Student: Which surface of the target, primosomal replication protein N from Alcanivoracaceae, does this minibinder cover?

The target is MSTQQNCCVLTGQIAEIEPVRYTPAGVPRLRVWLEHRSRQEEAGTPREVHARLAVILAGTLTDSASGLNVGDQVRVEGFISRAGLKGDAKDRLQLHAQSLSRLD

The starting binder is SYTREENEKLLKIAAKLGDKEGIQKVIIARFNYYLNQVIEYGDDIDEEELKDYKQFAAANGKYDEESKEKLEKILEEYLNN

The predicted pose of the binder on its target:
């Protein structure tokens, strides 16, 4: 059986940047909220798409985030994972960034 | 940035001082500090973070097994809440 695929690309505007937090090993983690708005084709018909999604930056990628501000347009590539291990977090999704770049 | 090496260095210093109670306070306070940040932000830990917390608890068993047991209990209570 082949390895499952999990690749996500999302562009949007940064709506919120939370304070960095650390794991006990000292790995930095940064949660950024991204608001996405687009028009897409679904079953041959154009529709508006609105989404608000948590984007997780971890490790050295958090250094790249030092220049980010609320209102910035960004492109994120990464993978989808559940938000956490307890309660409602098991059913929520978040985007773990493998790369993030500003759009201008 | 903060590393596992820096954490082990701090624990070795406390162990050299022979301060078992101080070691326990530092270890438990650090563990709770990180976990409380997650809670304060309305967040949760994911599978990778869980490994990190478990490794922290296991690594501290080298310096104080009672602290390891306390940390594992704190983590279990978090996950069941």
């Amino acid at each position: 059986m082949s390895t499952q695929q999990n690749c996500c690309v999302l562009t949007g505007q940064i709506a919120e940047i939370e304070p960095v937090r650390y794991t006990p090993a000292g790995v930095p983690r940064l949660r950024v909220w991204l608001e996405h708005r687009s028009r897409q084709e679904e079953a041959g018909t154009p529709r508006e798409v609105h989404a608000r999604l948590a984007v997780i930056l971890a490790g050295t990628l958090t250094d790249s985030a030092s220049g980010l501000n609320v209102g910035d347009q960004v492109r994120v590539e990464g993978f989808i994972s559940r938000a956490g291990l307890k309660g409602d977090a098991k059913d929520r999704l978040q985007l773990h960034a493998q790369s993030l770049s500003r759009l201008d | 940035s903060y590393t596992r090496e820096e954490n082990e260095k701090l624990l070795k210093i406390a162990a050299k001082l022979g301060d078992k109670e101080g070691i326990q306070k530092v270890i438990i306070a650090r563990f709770n500090y990180y976990l409380n940040q997650v809670i304060e932000y309305g967040d949760d830990i994911d599978e990778e973070e869980l490994k990190d917390y478990k490794q922290f608890a296991a690594a501290n068993g080298k310096y104080d097994e009672e602290s390891k047991e306390k940390l594992e209990k704190i983590l279990e209570e978090y996950l069941n809440n």

Tutor: It covers strands bearing the target's R21, R29, R31 and R82, and the loops around P24 and L85. Acidic binder residues meet the arginines, while aromatic and aliphatic ones rest on the loops. All structures and outcomes here are computed, and none is confirmed by experiment.

Student: What does the first step, E49M/L50F/Y53N, do to the binder?

Tutor: Predicted affinity falls sharply. Originally E49 forms salt bridges with the target's R21 and R29, L50 lies against its L85, and Y53 against its P24. The variant has no reliable placement. Losing a charge and reshaping hydrophobic contacts could both matter, so the start remains the working design.

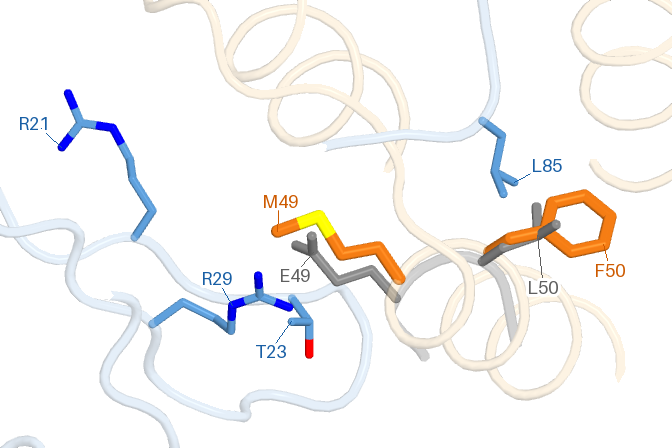
E49M and L50F are shown by the target's R21, T23, R29 and L85, with old side chains gray, new ones orange and target residues blue. Each close-up shows one of several predicted models, with close polar atoms joined by dashes; some don't hold up in repeat predictions, and the text doesn't count them.

Student: And Y2W/E49W/D52A?

Tutor: That is expected to hurt. The binder gives up E49's charge and the side chain of D52, which hydrogen-bonds to the target's T23 and A25 backbone, while Y2, touching the target's G26, grows bulkier. No dependable pose emerges, and no single change can be blamed.

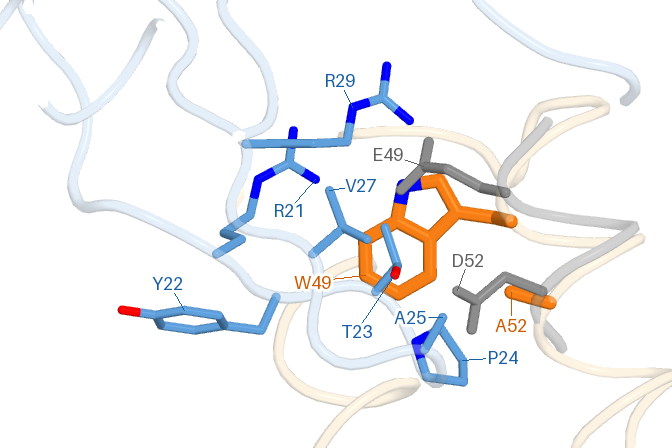
E49W and D52A are shown by the target's R21, T23, A25 and R29.

Student: What about N60A?

Tutor: It is predicted to be beneficial and enters the working design. Neither side chain holds a target contact, but alanine suits helices and may steady the third one. The binder's G42 and D44 gain backbone hydrogen bonds to the target's R31 and R21, respectively. Meanwhile D44 loses its bonds to the target's L85 and K86 backbone, and binder D43 nears the like-charged target E18.

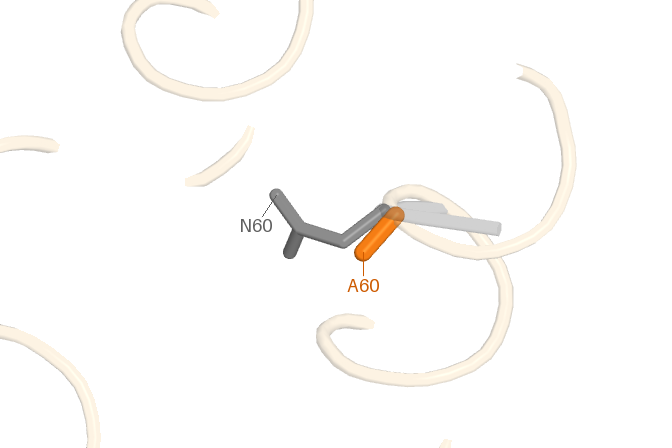
N60A is shown, with no target residue close enough to draw.

Student: How does E49T fare?

Tutor: It is far inferior by the score. Glutamate reaches the target's R21 and R29 and also leans on its T23. Threonine is short and neutral, unable to make salt bridges, which may be why the binder finds no convincing pose.

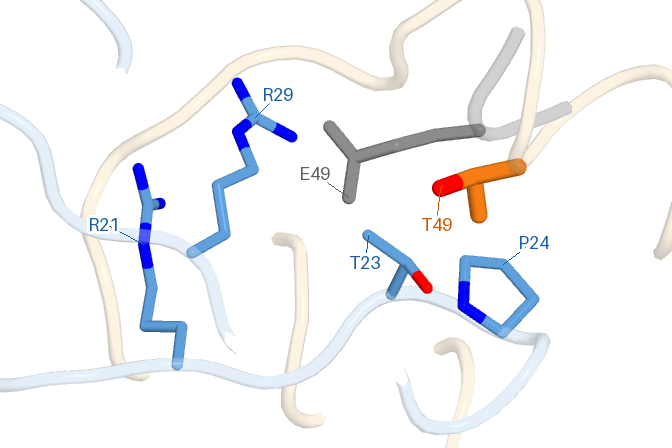
E49T is shown by the target's R21, T23, P24 and R29.

Student: And I23V in the binder's second helix?

Tutor: It is predicted to be neutral and is not kept. Neither residue has a lasting target contact. Elsewhere, binder D44 regains its bonds to the target's L85 and K86 backbone but loses a salt bridge to R92, and binder E49 leaves the target's T23. These shifts may offset each other.

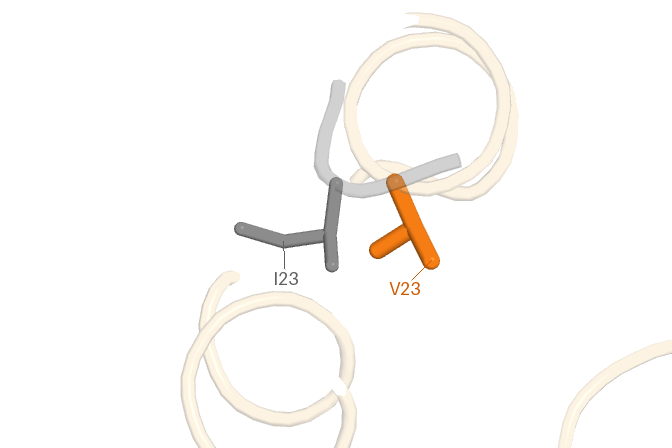
I23V is shown, with no target residue within drawing range.

Student: What happens with E49L?

Tutor: Predicted affinity drops steeply, and the pose becomes uncertain. Leucine is closer to glutamate in size, but offers the target's R21 and R29 no countercharge. Taken with threonine, this suggests the position needs an acid.

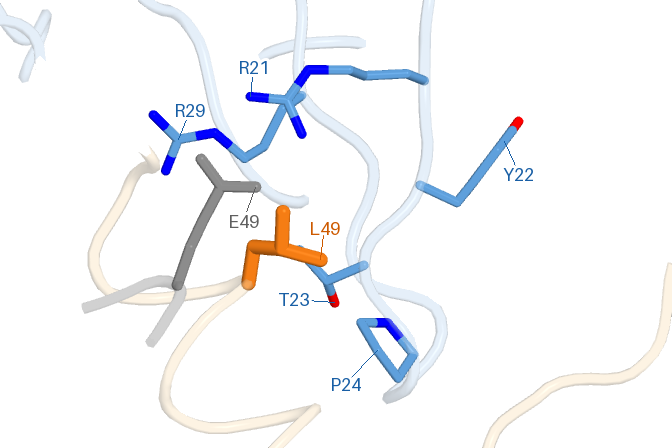
E49L is laid onto the earlier design's pose, by the target's R21, T23 and R29.

Student: What of K12E/I27A/I39K?

Tutor: The combination is expected to help, and all three changes join the working design. None of these binder positions touches the target steadily, before or after, so contacts don't explain the gain. An effect on the binder's own fold is possible, but the credit cannot be divided.

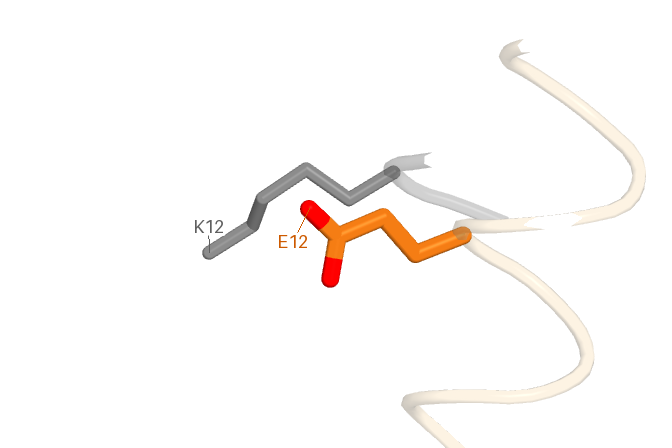
K12E is shown, with no target residue near enough to appear.

Student: And V38I?

Tutor: Predicted affinity stays about level, so valine remains. Both side chains lie against the target's R21, and the extra methyl group seems to be tolerated without adding anything.

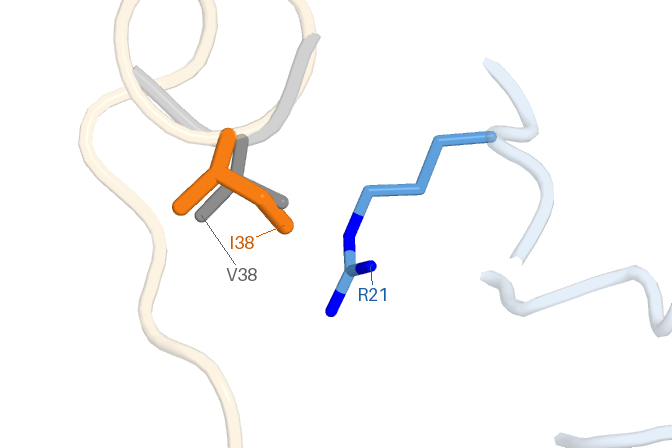
V38I is shown beside the target's R21.

Student: How about N81L, at the binder's C-terminus?

Tutor: It is predicted to be deleterious. Asparagine grazes the target's K86, while leucine makes no lasting contact. A polar residue may suit this chain end better, though so faint a contact explains little.

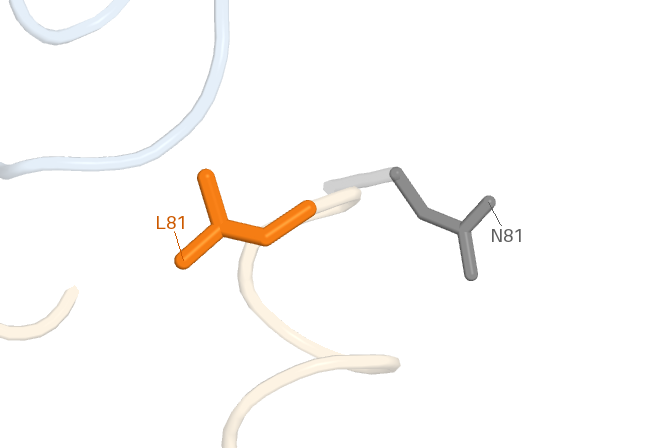
N81L is shown with the old binder laid onto the new pose and no target residue close enough to draw.

Student: What does I45Q do?

Tutor: It is inferior by the score. Binder I45 shares a backbone hydrogen bond with the target's L85, whereas glutamine only brushes A83, G84 and L85. Binder D44 gains contacts with the target's R31 and A83, but Y41 loses its bond to R31 and L79 leaves L85. Isoleucine's branched, hydrophobic side chain probably helps hold this binder loop in shape.

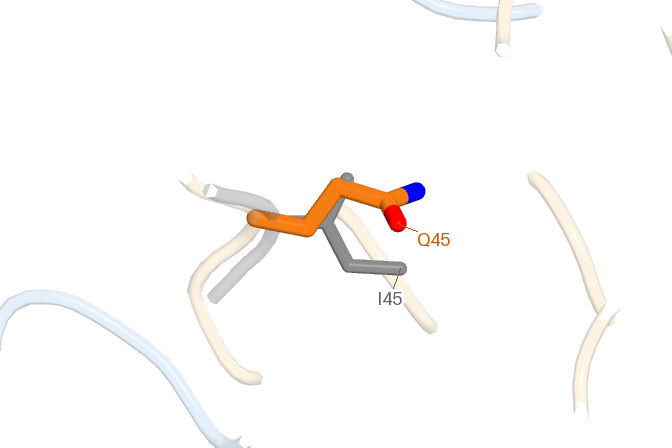
I45Q is shown, with no target residue drawn nearby.

Student: And I23V on the present working design?

Tutor: This time predicted affinity rises, and the change is kept. The position still has no steady target contact. The binder now carries K12E/I27A/I39K, so valine may fit the altered helices better, but the interface offers no explanation.

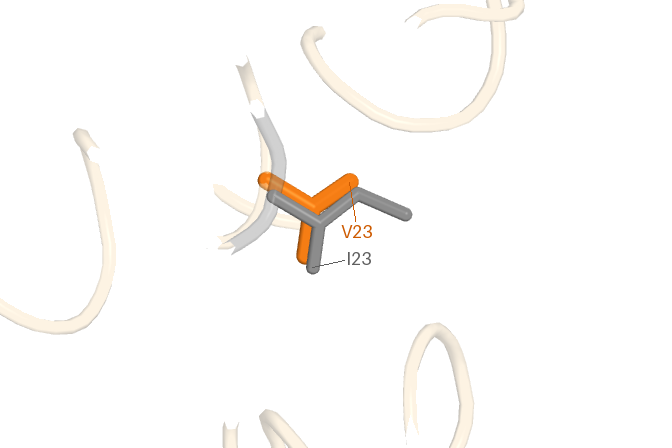
I23V is shown, with no target residue close enough to include.

Student: What comes of N7W/D44W/Y53I?

Tutor: It is expected to hurt badly. Binder N7 loses a hydrogen bond to the target's P24 backbone. At binder position 44, tryptophan lies against the target's K86 and A89, but lacks aspartate's salt bridge to R92 and backbone bond to R21. Binder I53 still touches the target's P24, and binder R30 now does too. With so much altered, the causes are entangled.

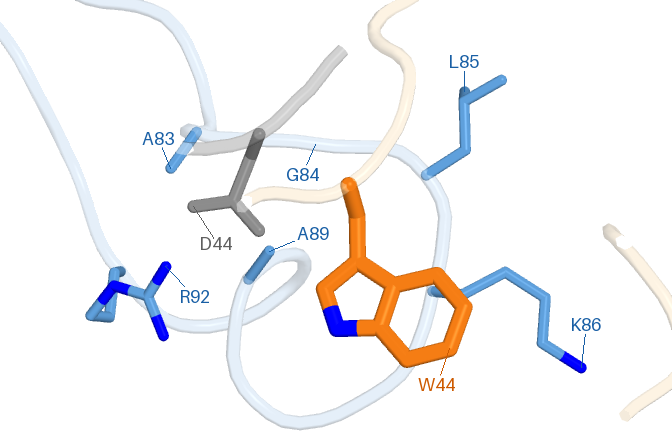
D44W is shown by the target's L85, K86, A89 and R92.

Student: And Y53I alone?

Tutor: It is predicted to be strongly deleterious, enough to be costly without the tryptophans. Isoleucine keeps contact with the target's P24, yet binder V38 leaves the target's R21, and Y41 and G42 lose their backbone bonds to R31. Aromatic rings stack well on proline, so tyrosine may seat the whole binder in a way isoleucine cannot.

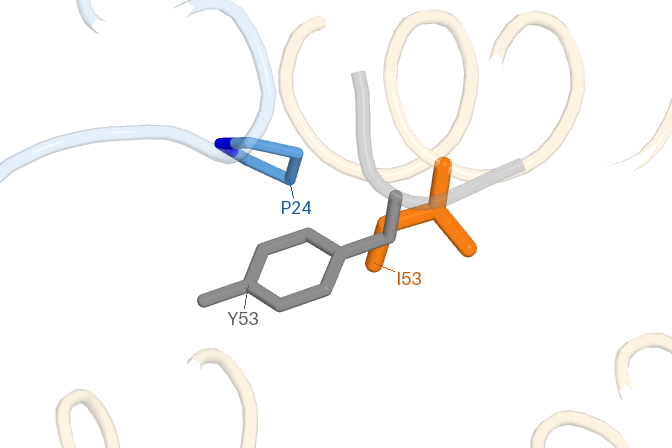
Y53I is shown beside the target's P24.

Student: How does I45W turn out?

Tutor: Predicted affinity falls a long way. The backbone bond to the target's L85 survives, but binder Y41 comes off the target's R21 and G42 loses its bond to R31. The bulky ring may distort the loop. Together with glutamine, this suggests that side-chain shape matters here as well as hydrophobicity.

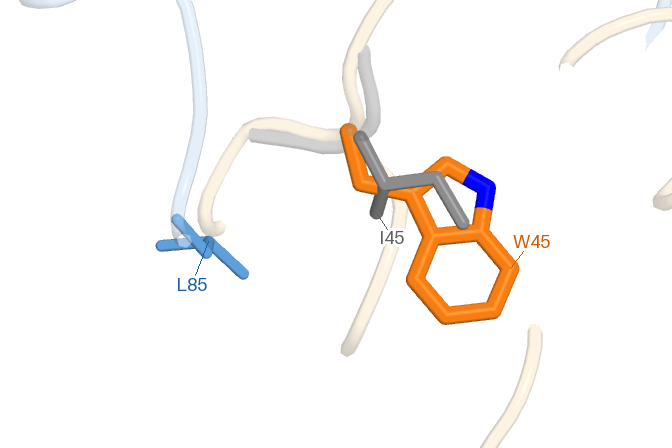
I45W is shown beside the target's L85.

Student: What about Y2H/I45D/D52M?

Tutor: That variant is much inferior by the score and has no trustworthy pose. Binder Y2 only skims the target's G26, but I45 bonds to its L85, and D52 to its T23. Charging the loop position or removing the hydrogen-bonding acid could each be responsible.

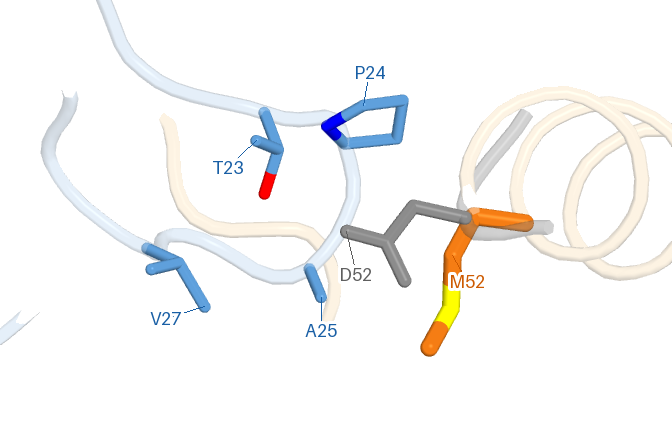
D52M is shown by the target's T23, P24, A25 and V27.

Student: And Y34L/Q37Y/D46Y?

Tutor: It is expected to hurt greatly. In the working design, Y34 spans the target's Y22, T23 and P24, Q37 rests on its R21, and D46 pairs with its R29. The variant cannot be placed reliably. It sheds a broad ring and an acid while adding bulk near arginines, and any of these could contribute.

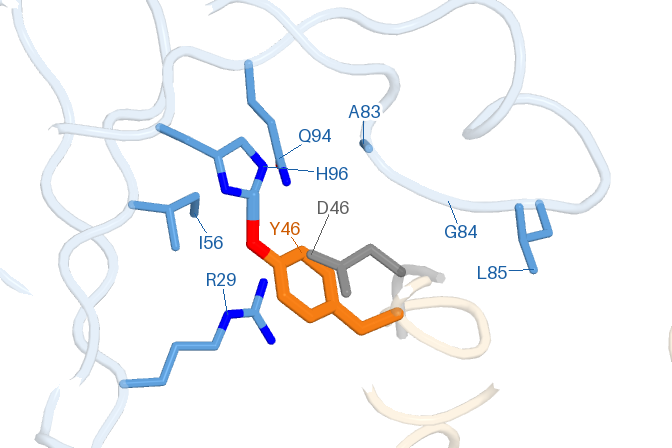
D46Y is shown by the target's R29, L85, Q94 and H96.

Student: Which design is best overall?

Tutor: The one carrying K12E/I23V/I27A/I39K/N60A, which is far superior to the start by the score and has a confidently predicted interface.

Its sequence is SYTREENEKLLEIAAKLGDKEGVQKVAIARFNYYLNQVKEYGDDIDEEELKDYKQFAAAAGKYDEESKEKLEKILEEYLNN

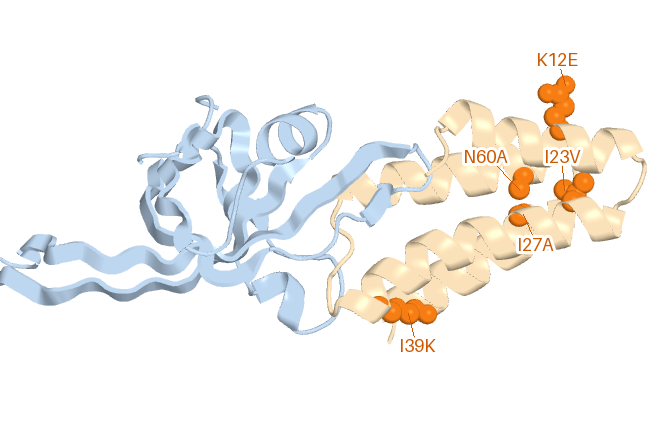
The final complex is shown with the target pale blue, the binder pale orange and side chains that differ from the start as orange spheres.

Student: So what does this target want from a binder?

Tutor: The predictions favor acids facing its arginines. The evidence is clearest for binder E49, between the target's R21 and R29, while binder D43, D44, D46 and E47 also form salt bridges. They favor tyrosine at binder position 53 against the target's P24, flanked by Y34 and F56, and isoleucine at 45 beside the target's L85. Binder D52 bonds to the target's T23, though it is never changed alone, and position 38 accepts valine or isoleucine.

They disfavor neutral residues at binder position 49, trading the ring at 53 for isoleucine, polar or bulky residues at 45, and leucine at 81. Every predicted gain comes from positions without steady target contact, so the favored approach is to preserve the interface and tune the helices behind it.